# Antibody Fv variants against ribosomal protein uL18

Target, large ribosomal subunit protein uL18 from Candidatus Berkelbacteria: MTRKNIRKIGVKNKIGQTMRPKLYVFRSNKEIYAQIIDGRSGKILVSASSLKIQDKKNKTQVAKIVGQKLAEKAKEASISQVIFNRRGYKYHGRVAALAEGARQSGLKF

Starting Fv: VH: QVQLVQSGAEVKKPGASVKVSCKAFGYTFTDSFIHWVRQAPGQGLEWVGWIDPDSDITRYAQKFQGRVTMTRDTSISTAYMELSRLRSDDTAVYYCARFLSGEKGAFGSWGQGTMVTVSS VL: DIQMTQSPSSVSASVGDRVTIACQASQYTGSPVNWYQQRPGKAPQLLIYKASNLYSGVPSRFSGSGSGTDFTLTINSLQPEDFATYYCQQLDEGIVTFGGGTKLEIK

A model of the two together, with the target as the first chain:
């Protein structure tokens, strides 16, 4: 393969990855948020948060519920597969619980 | 029993705005997206956009970007669609529809339609 | 955006006939097609979801099939109430697309 052909293939793969919707997770001391962002436009496609959840004593269980809610909204938008972006947070605790809830409700990543 | 009840017919002049309402009954309003679909006389169905009543997130068809605004009032289970800078080719019946997520993935409930007529 | 092409745009048929309506998506998305019936002056009503599943209360003379980009709606033994316009529809990554419609008229 020539240099041009190799670059052309690489550009296709990069464009394909950037076109996938991205799942972003945000957290604070009290709340956790998740958004699915359009890979091309950067617009928020769906979102869920812990703001309206009444019983917040178990923060890990709350995060799991937010992940489940996000995945249900993704279904309403016909979004089945995303790229997970933990925004520099470690993949454990509330972030992992959110991801687990989303996967259990059918979102692939 | 799920029901979507829309506001009455409107007659507008070019350049004006119209705001159509859609009141939901028989389900938890914030559990489903509401879509808006229009149909010009003798024409097919045209998707305008949707709103998630829980998060207030919206998505609009590219054709309507900059002219349409979708809102809701969760205290009265009502969605709204406002279309601005009306033209004669905006004359149509405007429907709201509830999306049935999960196993169905389709529009199971529709409002009765609101005729919007734009004429000089 | 996905384009949905329906054919034919209109069809004239008699009570008792069998009619097939085609719907083709412009590209593969993995998302199945839904079908709606619209009687004159009425809102659309769901007939078929996920290509082949009858919605509650829809008579068994309606059936749907297809996958990928090619889908069909079949009406066996047409009844007078079936003279209406039929639309296919797809939702993919937040965008809804309808076919252009097929008007079924009495012969």
């Amino acid at each position: 393969m020539t240099r041009k052909n190799i670059r052309k293939i690489g550009v296709k793969n990069k464009i394909g990855q950037t076109m996938r919707p991205k799942l972003y997770v945000f957290r604070s001391n009290k709340e956790i948020y998740a958004q699915i962002i359009d890979g091309r436009s950067g617009k928020i496609l769906v979102s869920a948060s812990s703001l309206k959840i009444q019983d917040k004593k178990n923060k890990t269980q709350v995060a799991k519920i937010v992940g489940q809610k996000l995945a249900e909204k993704a279904k309403e938008a016909s979004i089945s597969q995303v790229i997970f972006n933990r925004r520099g947070y470690k993949y454990h605790g509330r972030v992992a619980a959110l991801a687990e809830g989303a996967r259990q409700s059918g979102l692939k990543f | 029993q799920v029901q979507l009840v829309q506001s009455g017919a409107e007659v507008k002049k070019p350049g004006a705005s119209v705001k159509v309402s859609c009141k939901a009954f028989g389900y938890t309003f914030t559990d489903s997206f509401i879509h808006w679909v229009r149909q010009a006389p003798g024409q097919g169905l045209e998707w305008v956009g949707w709103i998630d009543p829980d998060s207030d997130i919206t998505r609009y068809a590219q054709k309507f970007q900059g002219r349409v605004t979708m809102t809701r009032d969760t205290s009265i289970s009502t969605a709204y669609m406002e279309l601005s800078r009306l033209r004669s080719d905006d004359t149509a019946v405007y429907y709201c529809a509830r999306f049935l997520s999960g196993e169905k993935g389709a529009f199971g409930s529709w409002g009765q339609g609101t005729m919007v007529t734009v004429s000089s | 955006d996905i384009q949905m092409t329906q054919s034919p745009s209109s069809v004239s048929a008699s009570v008792g006939d069998r009619v097939t309506i085609a719907c083709q998506a412009s590209q593969y998305t993995g998302s199945p097609v839904n079908w709606y019936q619209q009687r004159p002056g009425k809102a659309p009503q769901l007939l078929i979801y996920k290509a082949s599943n009858l919605y509650s209360g829809v008579p068994s003379r309606f059936s749907g099939s297809g996958s990928g980009t090619d889908f069909t709606l079949t009406i066996n033994s047409l009844q007078p109430e079936d003279f209406a316009t039929y639309y296919c529809q797809q939702l993919d990554e937040g965008i809804v697309t309808f076919g252009g419609g097929t008007k079924l008229e009495i012969k």

The site centred on a target helix bearing Lys73, Glu76 and Ala77, flanked by loop residues Ile44, Lys52 and Ser78. Binder residues are prefixed H: (heavy) or L: (light), target residues have no prefix, and numbering is sequential along each chain. Nothing was assayed; all structures and binding effects were model predictions.

## H:Ser101Asp/L:Gly94Ala

H:Ser101 in CDR-H3 hydrogen-bonded to Glu76, and L:Gly94 in CDR-L3 bonded backbone to backbone with Ala77. The variant ranked lower than the start, the first incumbent. No reliable pose emerged; aspartate may have repelled Glu76, or alanine strained the loop.

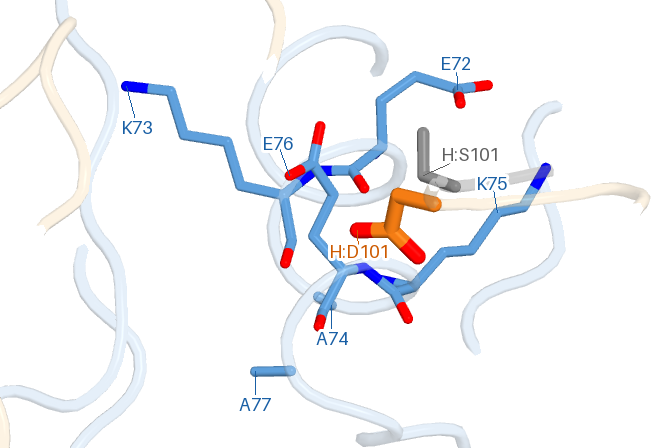
H:Ser101Asp overlaid on the incumbent's pose near Glu76, with the old side chain gray, the new orange and target residues blue. These views use one predicted model apiece and draw its polar contacts as dashes; the text goes by what most predictions agree on, which may be fewer bonds.

## H:Asp54Glu/H:Ser55Lys

In CDR-H2, H:Asp54 formed salt bridges with Lys52 and Lys73, while H:Ser55 grazed Ser47 and Lys73. Computed binding went down. The pose was uncertain, but a longer acid and an added positive charge could each have disturbed pairing with these lysines.

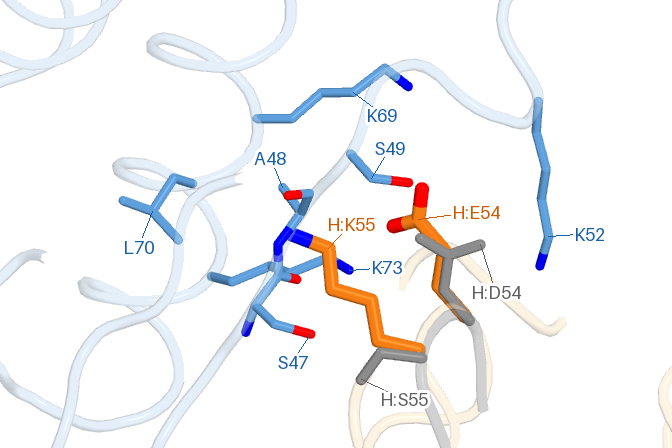
H:Asp54Glu/H:Ser55Lys overlaid on the incumbent's pose near Ser47, Lys52 and Lys73.

## H:Ser101Phe

Phenylalanine replaced the small serine that lay against Glu76. This was a predicted loss, with no dependable pose. The ring removed a hydrogen-bonding hydroxyl and probably crowded the helix.

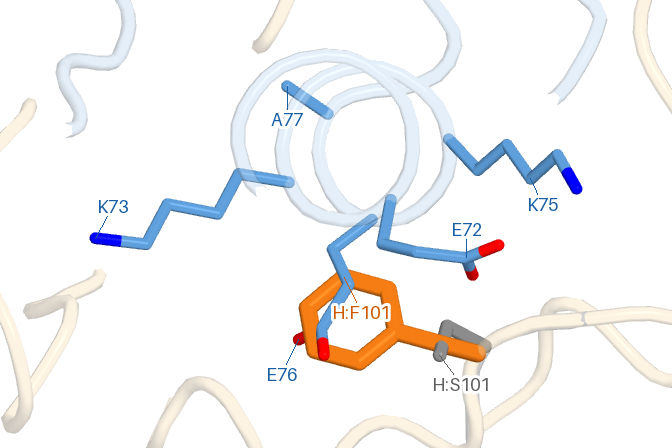
H:Ser101Phe overlaid on the incumbent's pose near Lys75 and Glu76.

## H:Ile57Trp/L:Glu93Leu

H:Ile57 in CDR-H2 rested on Ile44, and L:Glu93 in CDR-L3 skimmed Ala77 and Ser78. Predicted affinity decreased. New contacts could not be assigned, though tryptophan may have been too bulky beside Ile44.

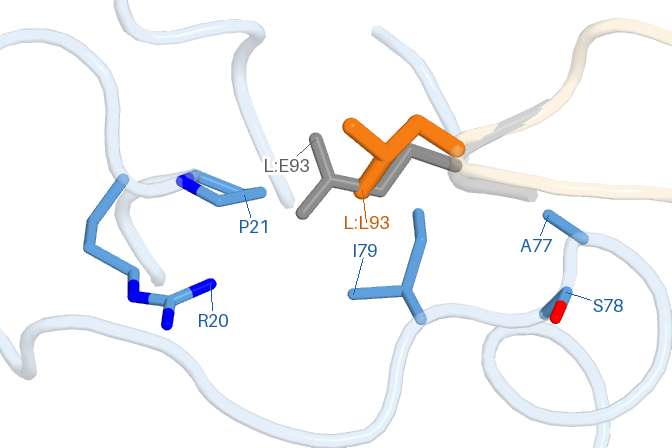
L:Glu93Leu overlaid on the incumbent's pose near Pro21, Ala77 and Ser78.

## H:Asp52Gln/L:Asp92Ser/L:Gly94Val

H:Asp52 in CDR-H2 formed a salt bridge with Lys73. In CDR-L3, L:Asp92 brushed Ala77 and Ser78, and L:Gly94 held Ala77's backbone. The variant ranked lower and could not be placed reliably. Neutralizing the acid and restricting the flexible glycine position were both plausible causes.

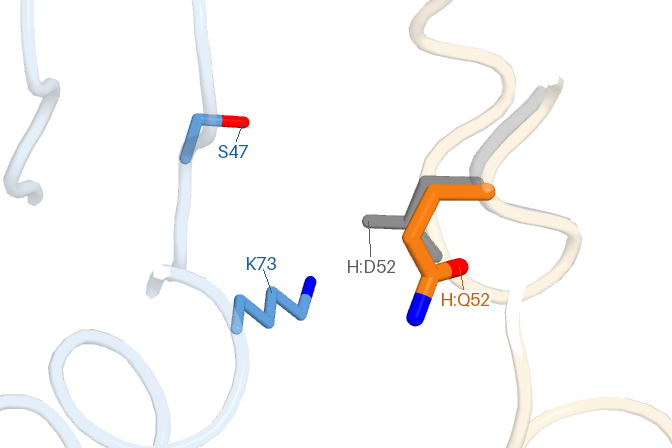
H:Asp52Gln overlaid on the incumbent's pose near Ser47 and Lys73.

## H:Ser55Asp/L:Glu93Tyr

Both original residues made only glancing contact, H:Ser55 with Ser47 and Lys73, L:Glu93 with Ala77 and Ser78. The pair was expected to hurt binding. No trustworthy pose resulted, and the old contacts did not explain the loss.

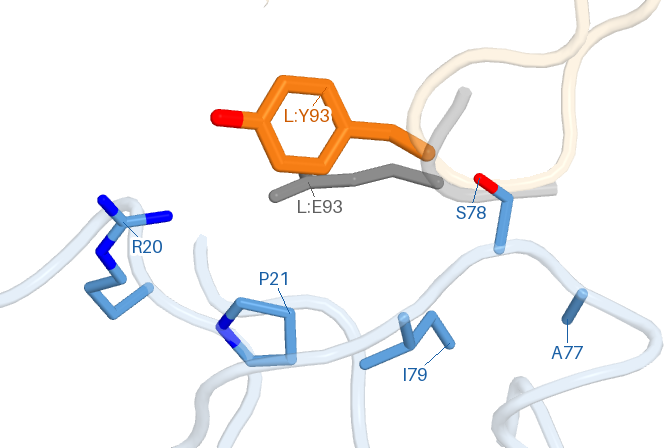
L:Glu93Tyr overlaid on the incumbent's pose near Pro21, Ser78 and Ile79.

## H:Asp52Gly

This edit removed a side chain that lay against Lys73 and paired with its charge. Computed binding went down, and the pose was unresolved. Losing the salt bridge was the likely cost, although glycine could also have loosened the loop.

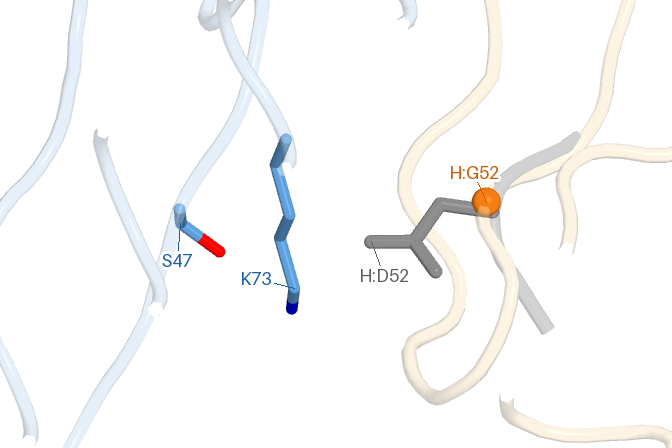
H:Asp52Gly overlaid on the incumbent's pose near Ser47 and Lys73.

## H:Asp54Tyr/L:Leu91Asp

H:Asp54 paired with Lys52 and Lys73, while L:Leu91 in CDR-L3 leaned on Ala77 and Ser78. The result was a predicted loss without a credible pose. Giving up the salt bridges, the nonpolar packing or both could have accounted for it.

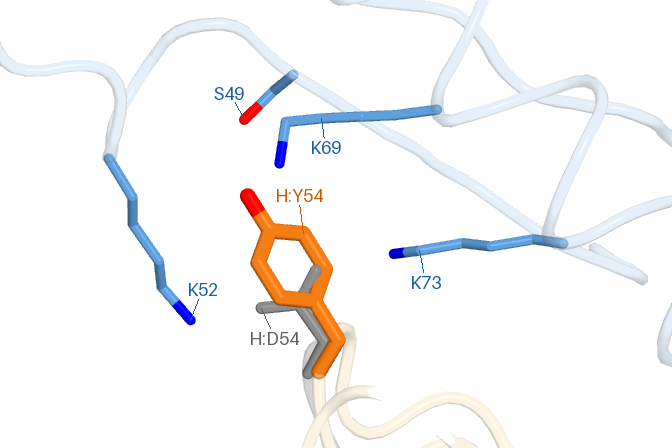
H:Asp54Tyr overlaid on the incumbent's pose near Lys52, Lys69 and Lys73.

## L:Asp92Val/L:Glu93Asp

These neighbouring CDR-L3 acids scarcely reached Ala77 and Ser78. Predicted affinity increased greatly, and the variant became the incumbent. L:Asp93 made a backbone hydrogen bond with Ser78, which L:Val92 only grazed. L:Leu91 shifted its packing from Ala77 and Ser78 to Glu76, and L:Ser31 lost its bond to Ser78. Shedding a charge may have helped the loop settle, but the contacts did not explain so large a gain or separate the edits.

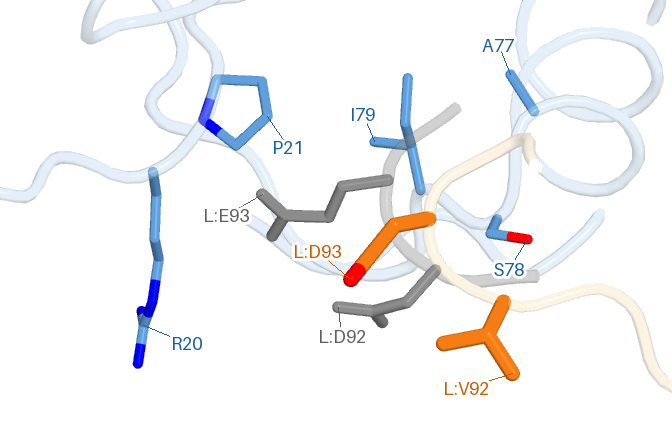
L:Asp92Val/L:Glu93Asp beside Pro21, Ala77 and Ser78.

## H:Phe33Tyr/H:Asp56Glu/H:Phe99Met

H:Phe33 in CDR-H1 covered Lys73 and Glu76, H:Phe99 in CDR-H3 met Glu76, and H:Asp56 in CDR-H2 had no lasting contact. The variant ranked far below the new incumbent. Its pose was uncertain; altering both rings probably spoiled their fit against the helix.

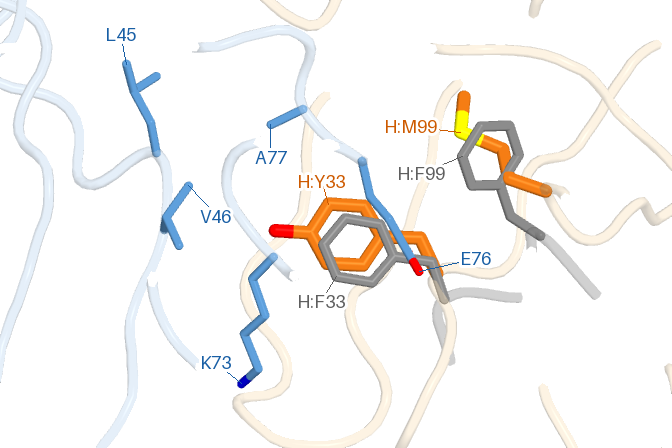
H:Phe33Tyr/H:Phe99Met beside Val46, Lys73 and Glu76.

## H:Ser55Glu/L:Asp93Glu

H:Ser55 lightly touched Ser47 and Lys73, and L:Asp93 had its backbone bond with Ser78. Computed binding was essentially unchanged, so the incumbent stayed. H:Glu55 hydrogen-bonded to Ser47, while L:Glu93 reached Pro21 and bonded to Ala77's backbone but approached the negative Asp38. These and other contact changes may have cancelled out.

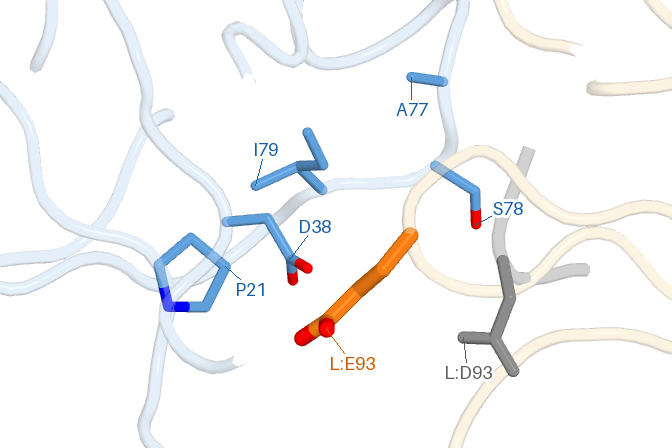
L:Asp93Glu beside Pro21, Asp38 and Ala77.

## H:Phe33Lys/L:Asp93Tyr

Lysine replaced the ring over Lys73 and Glu76, and tyrosine replaced the residue bonded to Ser78. Predicted affinity decreased sharply. With no reliable pose, the cause remained open, but exchanging aromatic packing for a positive charge beside Lys73 was a likely contributor.

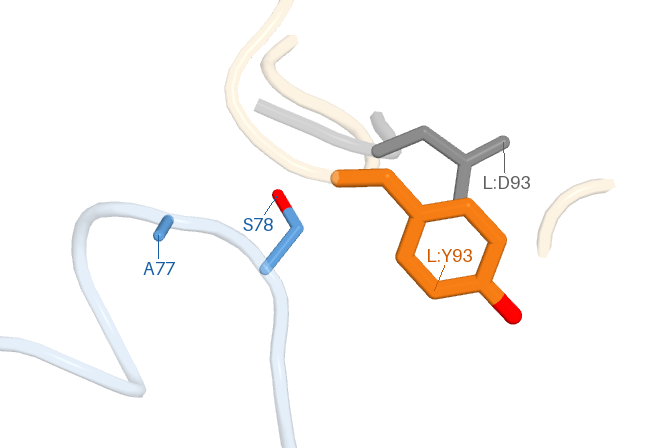
L:Asp93Tyr overlaid on the incumbent's pose near Ala77 and Ser78.

## H:Phe33Trp/H:Ser55Ala/L:Asp93Glu

These edits enlarged the ring on Lys73 and Glu76, removed a hydroxyl near Ser47 and lengthened the acid by Ser78. A large predicted loss followed, leaving the contacts undefined. Since L:Glu93 had been tolerated earlier, suspicion fell mainly on tryptophan's bulk, though it was not isolated.

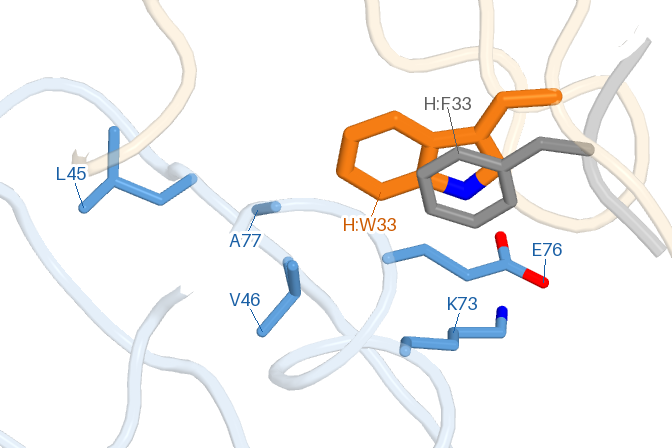
H:Phe33Trp beside Val46, Lys73 and Glu76.

## H:Gly102Pro

H:Gly102 in CDR-H3 only brushed Lys75. With proline there, computed binding went up substantially, making this variant the incumbent. The ring nestled against Glu72, Lys75 and Glu76, probably adding contact surface while stiffening the loop. H:Asp54 gained a salt bridge with Lys69, although H:Glu103 now sat near the like-charged Glu72.

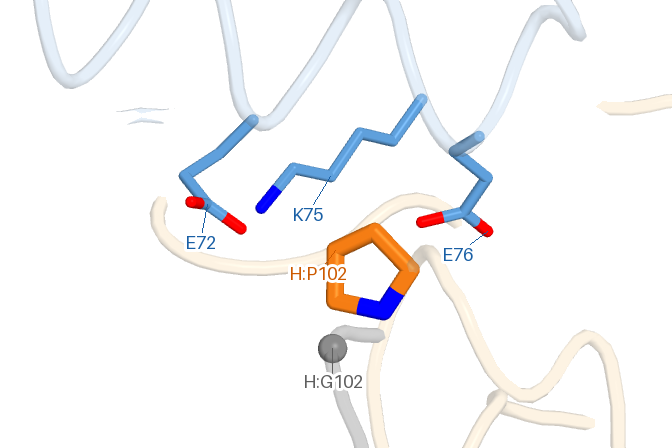
H:Gly102Pro beside Glu72, Lys75 and Glu76, with the previous binder overlaid on the new pose.

## H:Glu103Ser/L:Thr29Ser/L:Asp93Tyr

H:Glu103 in CDR-H3 lay near Glu72, L:Thr29 in CDR-L1 had no steady contact, and L:Asp93 by now merely skimmed Ala77 and Ser78. The variant ranked higher and became the incumbent. In a shifted pose, L:Tyr93 lay against Pro21, Asp38, Leu45 and Ile79 and hydrogen-bonded to Asp38. H:Ser103 grazed Lys75, and L:Ser29 remained uninvolved. The new packing and relief of repulsion at Glu72 plausibly outweighed hydrogen bonds lost by H:His35 and L:Gly94.

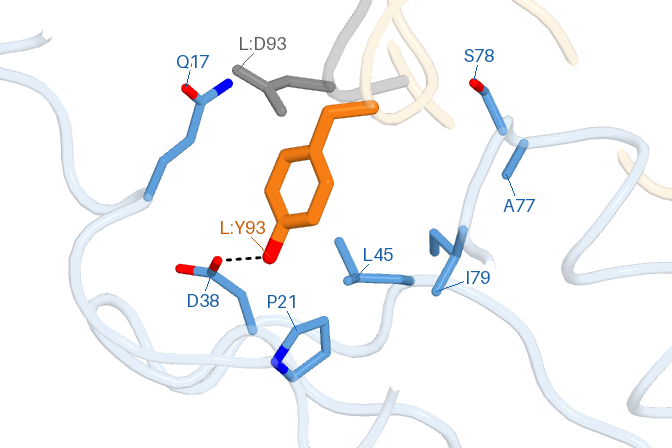
L:Asp93Tyr beside Pro21, Asp38, Leu45 and Ile79, with the previous binder overlaid on the new pose.

## H:Gly102Pro/H:Glu103Ser/L:Thr29Ser/L:Asp92Val/L:Glu93Tyr

These accumulated edits defined the best design, which ranked far above the start and had a confidently predicted interface.

Final Fv: VH: QVQLVQSGAEVKKPGASVKVSCKAFGYTFTDSFIHWVRQAPGQGLEWVGWIDPDSDITRYAQKFQGRVTMTRDTSISTAYMELSRLRSDDTAVYYCARFLSPSKGAFGSWGQGTMVTVSS VL: DIQMTQSPSSVSASVGDRVTIACQASQYSGSPVNWYQQRPGKAPQLLIYKASNLYSGVPSRFSGSGSGTDFTLTINSLQPEDFATYYCQQLVYGIVTFGGGTKLEIK

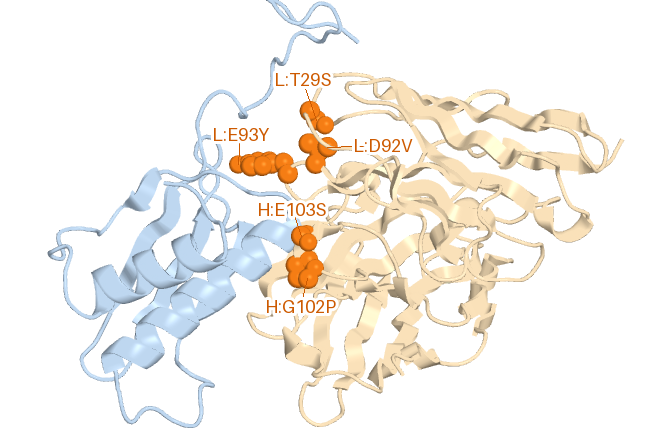
The final complex, with the target pale blue, the binder pale orange and side chains differing from the start as orange spheres.

The predictions favored short acids, H:Asp52 and H:Asp54, facing the lysines around Lys73, and close-fitting rings, H:Phe33, H:Phe99 and H:Pro102, over Glu76. Only the proline's gain was isolated.

In CDR-L3 they favored L:Leu91 against Ser78, uncharged L:Val92, and L:Gly94 bonding to Ala77's backbone. L:Tyr93 suited the nonpolar patch beside Asp38, but apparently depended on context, since two other variants carrying it ranked lower.

They argued against removing the acid at H:Asp52 or putting a bulky ring at H:Ser101. On the weaker evidence of combined edits, they also discouraged replacing H:Phe33, even with another aromatic, enlarging L:Gly94, or placing CDR-H3 acids near Glu72 and Glu76.